# Side-chain replacements in a minibinder against PatD

The target is heterocyst frequency control protein PatD from Cyanophyceae, or possibly one domain of it.

Target sequence: MLPKFSQESYLNFLVVLTKLQGQVGANDVNLAKLSENLQELQGIFQEQILGSTLEGLDSSLTSVFQSTQTEIQRNLRLLATDLLFLQSARQQKTKEQRLGVMCDRIEQLISYSQIILERLGEI

Starting binder sequence: DEELREALERLIREYREELPDFDEEDQQAIRKMFEMMQELAEDDDEEARRMARRMMAFMRRFLEELLEELARQ

This is the structural model for those sequences.
Amino acid sequence: MLPKFSQESYLNFLVVLTKLQGQVGANDVNLAKLSENLQELQGIFQEQILGSTLEGLDSSLTSVFQSTQTEIQRNLRLLATDLLFLQSARQQKTKEQRLGVMCDRIEQLISYSQIILERLGEI
Amino acid sequence: DEELREALERLIREYREELPDFDEEDQQAIRKMFEMMQELAEDDDEEARRMARRMMAFMRRFLEELLEELARQ
């Protein structure tokens, strides 16, 4: 797999993350749209990012990519739980708190994605 | 209601021994899902029961993915 394909995959991942970030911060949050974009995000990660090979990379670079992808996978899984918790909220205060948790996790995912993209740009 | 509570208890028992091996954030998410399912199961509202069933299915999938990750490491 070429580094450019991996770079394009992470750029697409970032585009969807940025879209989700805007949706979570909107005055009128659309749960169905959040769910659709989360599914798209999961699809990009599963099929394009995890489907990519790291063969031929230096062992130190491979370790950084693998550890960061593991963190992305965990936080993506937890983001899915955040959406489920948001969907179950009954009080506006609870909805606002859970939206805040989602926002924080999206920022973390963006940060991890930028780490990978920075390293891919060095190759 | 009671069927859902029994299903929750079975799920906890099924994964009890693996739970300490999961990452702390994953453990916290599991605990929070159990707490919320218990609250929803106490509600007489059909929508709450439907949400609790969705959480149960989600949690089972969540746990299966964690076990697969553990087996790969």

All structures and changes in binding described here are predicted by computation, and none is measured.

1. The first variant is R54W+E65G, both in binder helix 3. In the starting design, the initial reference, R54 hydrogen-bonds to target Q87 and E65 grazes target R77. The variant scores below the reference and is dropped. W54 lies against target L84 without the hydrogen bond, G65 makes no lasting contact, and binder M51 loses Q87. The lost polar contact or a glycine-weakened helix could be responsible.

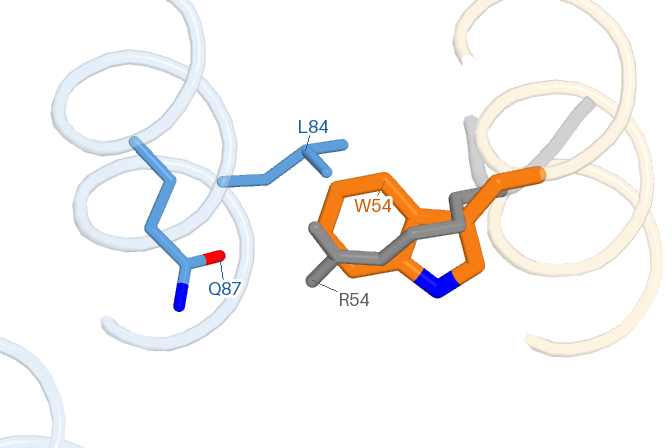
R54W beside target L84 and Q87, with the old side chain in gray, the new one in orange and target residues in blue. In every panel, a dashed line is a polar contact in that particular model; the text follows the consensus of the predictions, so the two can differ.

2. F58H replaces a helix 3 ring that rests on target A80, T81 and L84. The predicted effect is positive, and this variant becomes the reference. H58 keeps those contacts and adds a hydrogen bond to T81, while binder M55 gains target F85 and binder F62 loses T81. Histidine probably suits the site because it offers both a flat ring and a partner for the threonine hydroxyl.

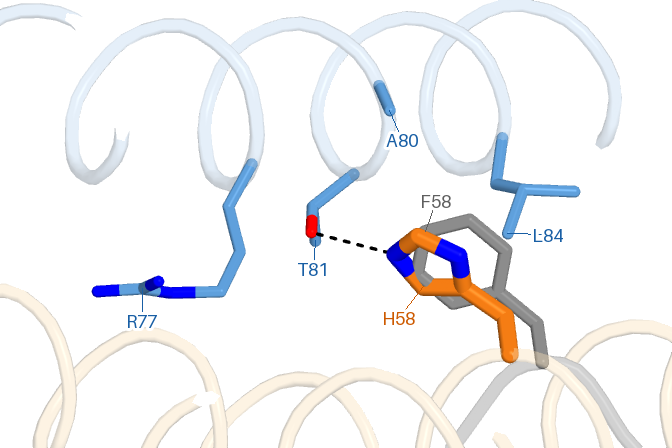
F58H with target R77, A80, T81 and L84.

3. R54K+L66A changes the hydrogen-bond partner of target Q87 and a helix 3 leucine that leans on target R77. The variant ranks higher, and both replacements are carried forward. K54 keeps the hydrogen bond and also lies along target L84, while A66 only skims R77. Binder E69 gains contact with target T70 and a salt bridge to target R74, and binder R72 hydrogen-bonds to target Q73. The smaller alanine may let this end of the helix settle closer, but neither replacement can be credited alone.

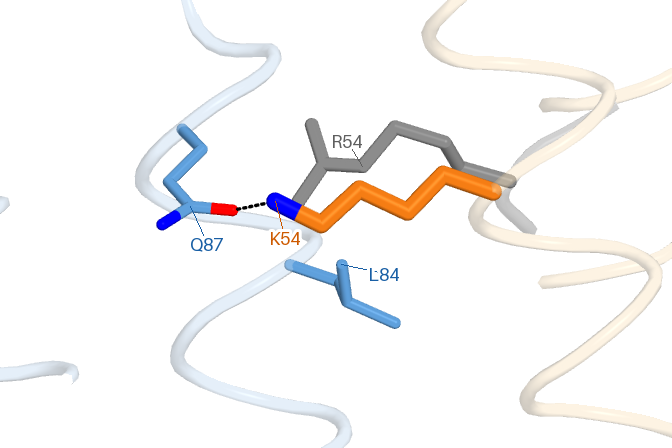
R54K with target L84 and Q87.

4. In K32M+F62R, the original helix 2 lysine touches target F85 near the like-charged target R98, and the helix 3 phenylalanine covers target R77 and L78. The variant scores far below the reference, with no reliable bound arrangement. An arginine beside target R74 and R77 plausibly brings repulsion, although K32M may also contribute.

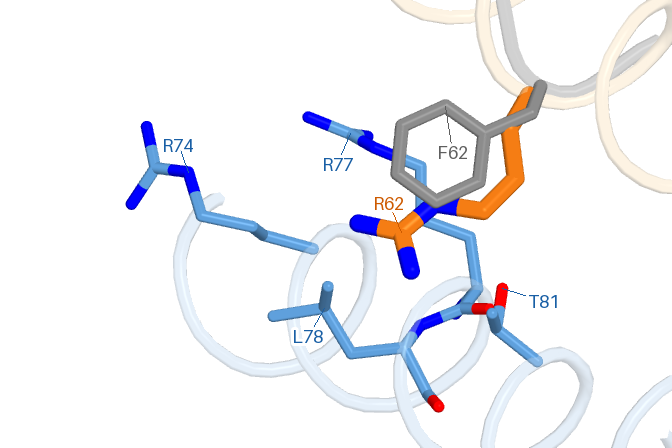
F62R laid onto the earlier design's pose, with target R74, R77, L78 and T81.

5. I30V+M51L alters a helix 2 residue with no stable target contact and a helix 3 methionine lying against target Q87 and S88. The ranking is essentially unchanged, and the reference stays. V30 makes no steady contact either, L51 keeps both neighbors, and binder M55 picks up target L84. Both replacements are conservative, which may explain the tolerance.

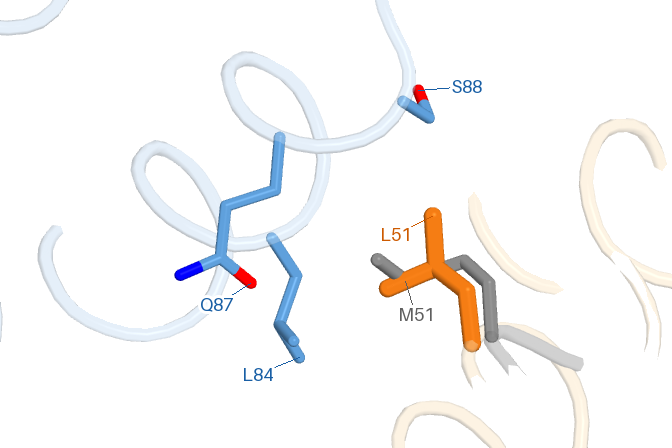
M51L with target L84, Q87 and S88.

6. M51L alone isolates the change next to target Q87 and S88. It scores level with the reference and is not kept. Leucine holds the same contacts and binder M55 gains target L84, but binder K54 loses its hydrogen bond to Q87. Either hydrophobic side chain appears to serve here.

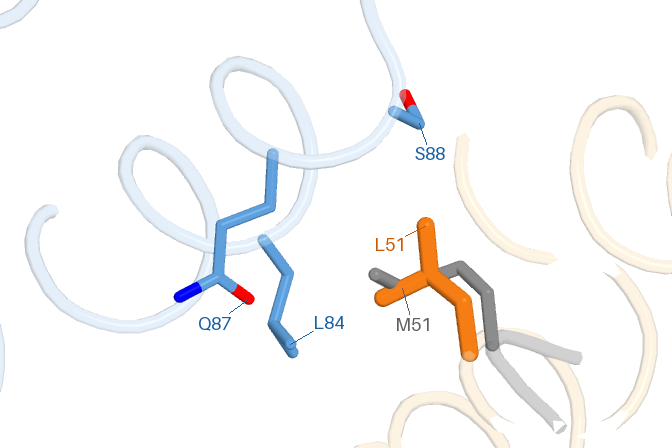
M51L, made alone, with target L84, Q87 and S88.

7. E69Y replaces a helix 3 glutamate that touches target T70 and forms salt bridges with target R74 and R77. The predicted effect is strongly negative. Y69 retains only T70, while binder D26 and E65 lose packing against target R74 and Q73, respectively. A new salt bridge from binder E25 to R74 apparently cannot make up for the missing charge.

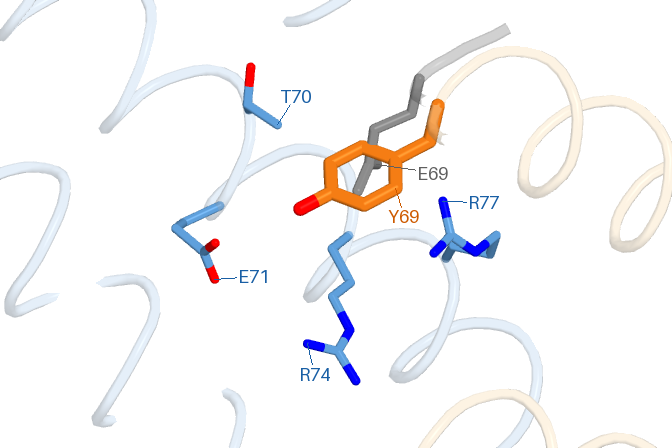
E69Y with target T70, E71, R74 and R77.

8. M33L changes a helix 2 residue seated against target T81 and F85. The variant ranks about even with the reference, which is retained. L33 reaches both residues, and binder M55 shifts from F85 to target L84. Leucine seems large enough to cover the same surface.

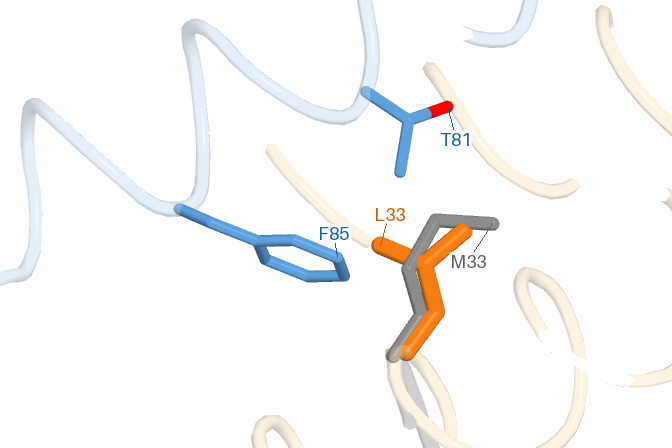
M33L with target T81 and F85.

9. L40Q+M51L pairs a helix 2 position lacking steady target contact with the methionine beside target Q87 and S88. The predicted effect is negligible, so neither is adopted. Q40 brushes S88, L51 keeps only Q87, and binder M55 gains target L84. These small shifts seem to matter little.

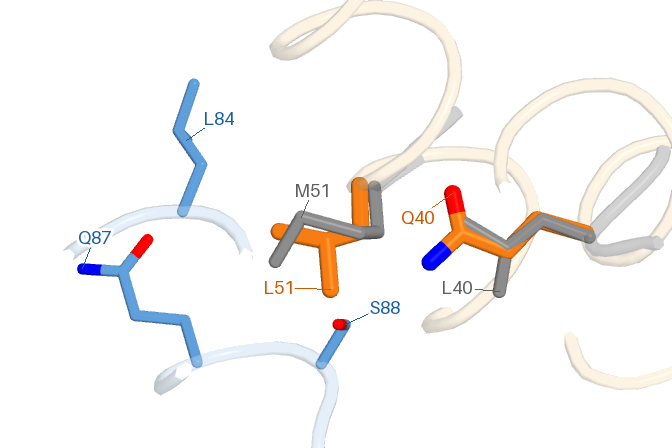
L40Q+M51L with target L84, Q87 and S88.

10. D26G replaces a helix 2 aspartate that sits against target R74 and forms salt bridges with it and target R77. The variant ranks far lower, and its placement on the target is uncertain. Glycine removes a counter-charge for both arginines and may also loosen the helix.

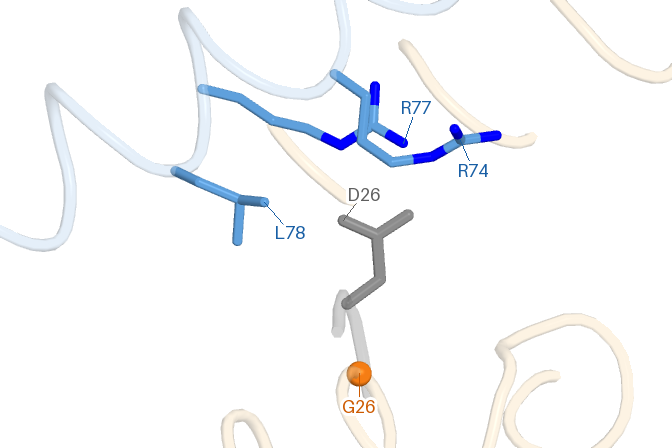
D26G laid onto the earlier design's pose, with target R74, R77 and L78.

11. E65W acts on a glutamate that, in the current reference, touches target Q73 and R77 and forms a salt bridge with the latter. It scores well below the reference, and no dependable complex emerges. Tryptophan cannot supply the negative charge, and its bulk may crowd this polar patch.

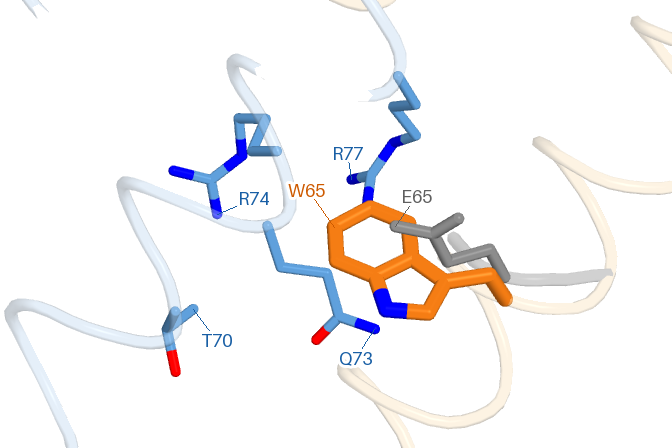
E65W laid onto the earlier design's pose, with target T70, Q73, R74 and R77.

12. M33V changes the methionine lying across target T81 and F85. The predicted effect is large and negative. V33 reaches only F85, binder K54 loses target L84, and binder R72 loses its hydrogen bond to target Q73. Unlike leucine, valine is probably too short to fill the site, and its branching near the backbone is less favorable in a helix.

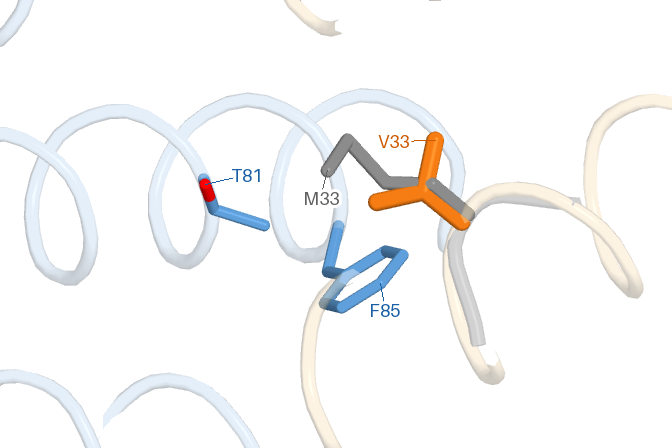
M33V with target T81 and F85.

13. R5Q+M51L involves a helix 1 arginine with no persistent target contact and the methionine next to target Q87 and S88. The variant falls far below the reference. L51 keeps both contacts, and Q5 makes no steady ones. Since M51L alone is neutral, suspicion falls on R5Q or the combination, but the contacts do not explain the result.

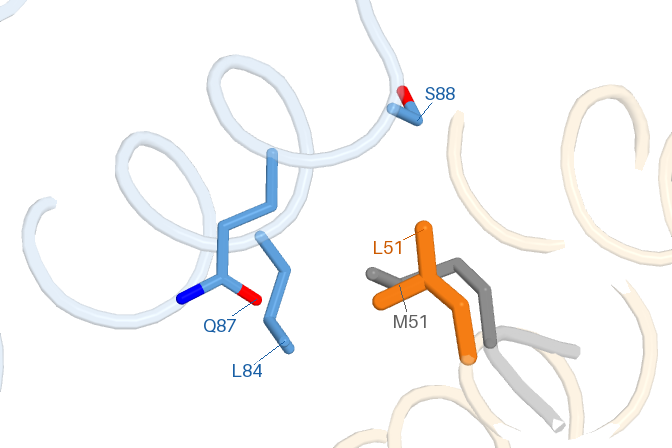
M51L, from the R5Q+M51L variant, with target L84, Q87 and S88.

14. K32G+M33L changes neighbors that both touch target F85, with K32 also near target R98 and M33 on target T81. The ranking hardly moves, and the reference stands. G32 only grazes F85, L33 keeps both contacts, and binder M55 trades F85 for target L84. Relief of charge repulsion may offset the lysine's lost packing.

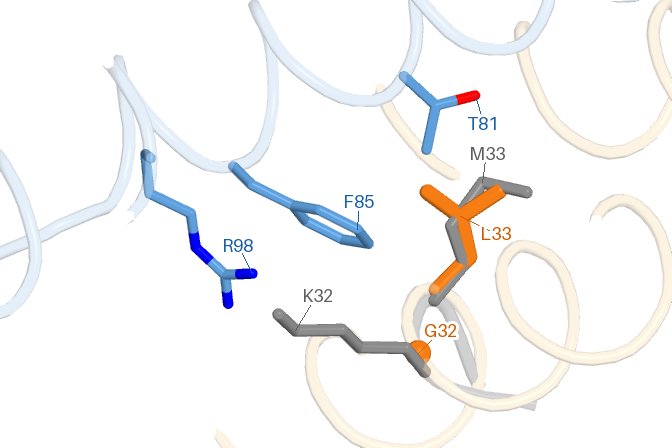
K32G+M33L with target T81, F85 and R98.

15. K32G+M51L replaces the lysine by target F85 and R98 and the methionine by target Q87 and S88. This variant scores on a par with the reference and is set aside. G32 has little contact with F85 and L51 keeps only Q87, while binder M36 gains S88 and binder M55 gains target L84. The lysine at position 32 again looks dispensable.

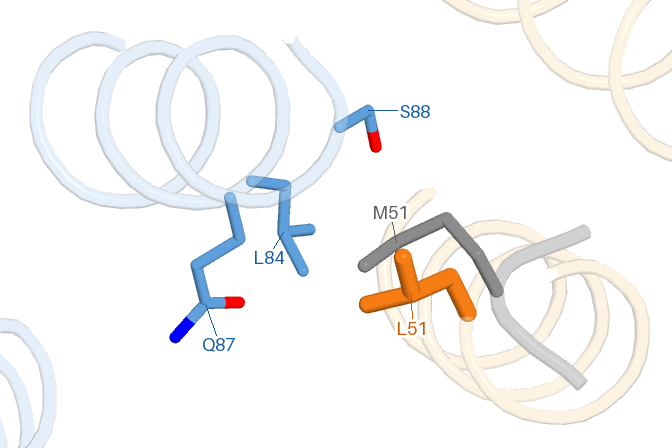
M51L, from the K32G+M51L variant, with target L84, Q87 and S88.

16. K54S replaces the lysine that runs along target L84 and hydrogen-bonds to target Q87. The variant ranks much lower, with no trustworthy binding geometry. Serine is presumably too short to cover L84 and reach Q87.

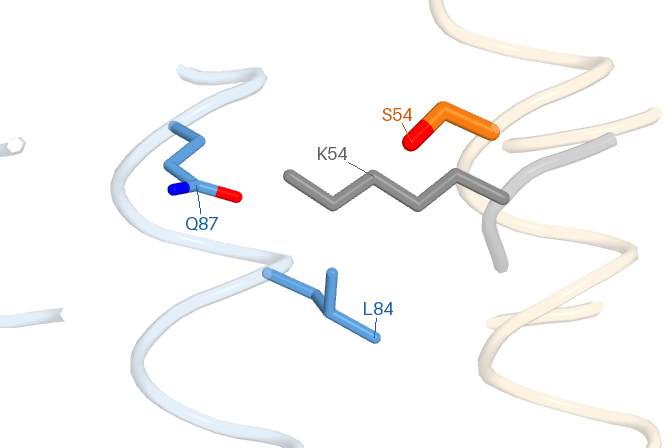
K54S with target L84 and Q87.

17. M33K+K54Q changes the methionine on target T81 and F85 and the lysine on target L84 and Q87. The predicted effect is sharply negative, and the binder cannot be placed with confidence. K33 would put a charge against a largely nonpolar surface, while Q54 is shorter than lysine and uncharged. Either could account for the drop.

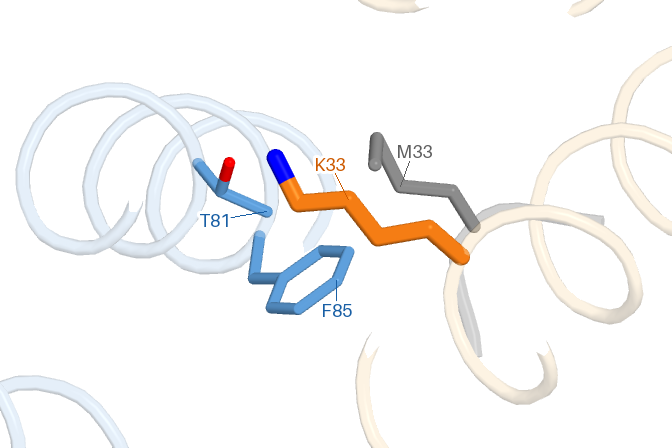
M33K laid onto the earlier design's pose, with target T81 and F85.

18. D23E lengthens a loop residue that contacts target R74 and forms a salt bridge with it. It scores about the same as the reference and is not retained. E23 preserves both interactions, suggesting that the loop accommodates either length of acidic side chain.

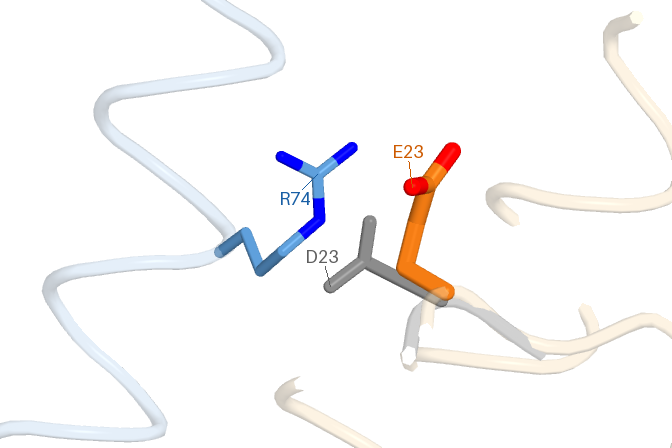
D23E with target R74.

The best design overall is variant 3, which carries R54K+F58H+L66A. It ranks far higher than the starting design, and its interface is predicted with confidence.

Final binder sequence: DEELREALERLIREYREELPDFDEEDQQAIRKMFEMMQELAEDDDEEARRMARKMMAHMRRFLEEALEELARQ

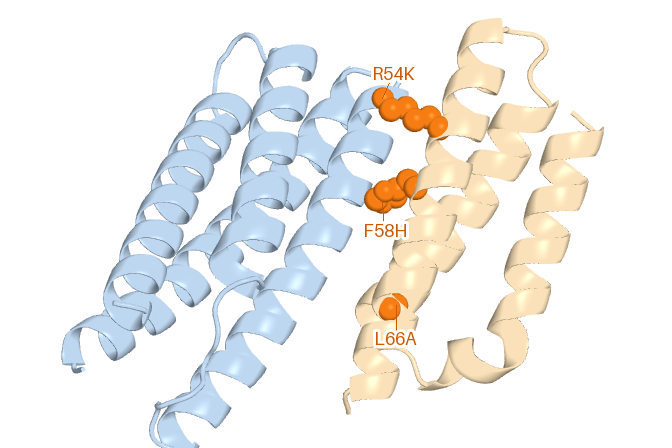
The whole final complex, with the target in pale blue, the binder in pale orange and side chains that differ from the start as orange spheres.

The predictions favor a binder that surrounds target R74 and R77 with acidic side chains. Binder D26, E65 and E69 appear central, since a single uncharged replacement at each is strongly unfavorable, while position 23 accepts aspartate or glutamate. Binder E25 and D43 also pair with target R105 and R90, though their importance is untested.

On the target surface formed by A80, T81, L84 and F85, the predictions favor close packing with well-placed hydrogen bonds. Binder position 33 takes methionine or leucine, and position 58 does better with histidine, which can bond to T81, than with phenylalanine. Position 54 is best served by a long side chain such as lysine that spans target L84 and Q87. The best design also keeps F62 over target R77 and L78 and has a small alanine at 66, a replacement tested only together with R54K. Position 51 accepts methionine or leucine, and position 32 tolerates glycine.

The predictions argue against removing the acids near the target's arginines and against short side chains at binder positions 33 and 54. Less certainly, because the evidence comes from paired replacements, they also disfavor positive charge at 33 or 62, tryptophan or glutamine at 54, and loss of binder R5, even though it makes no steady contact with the target.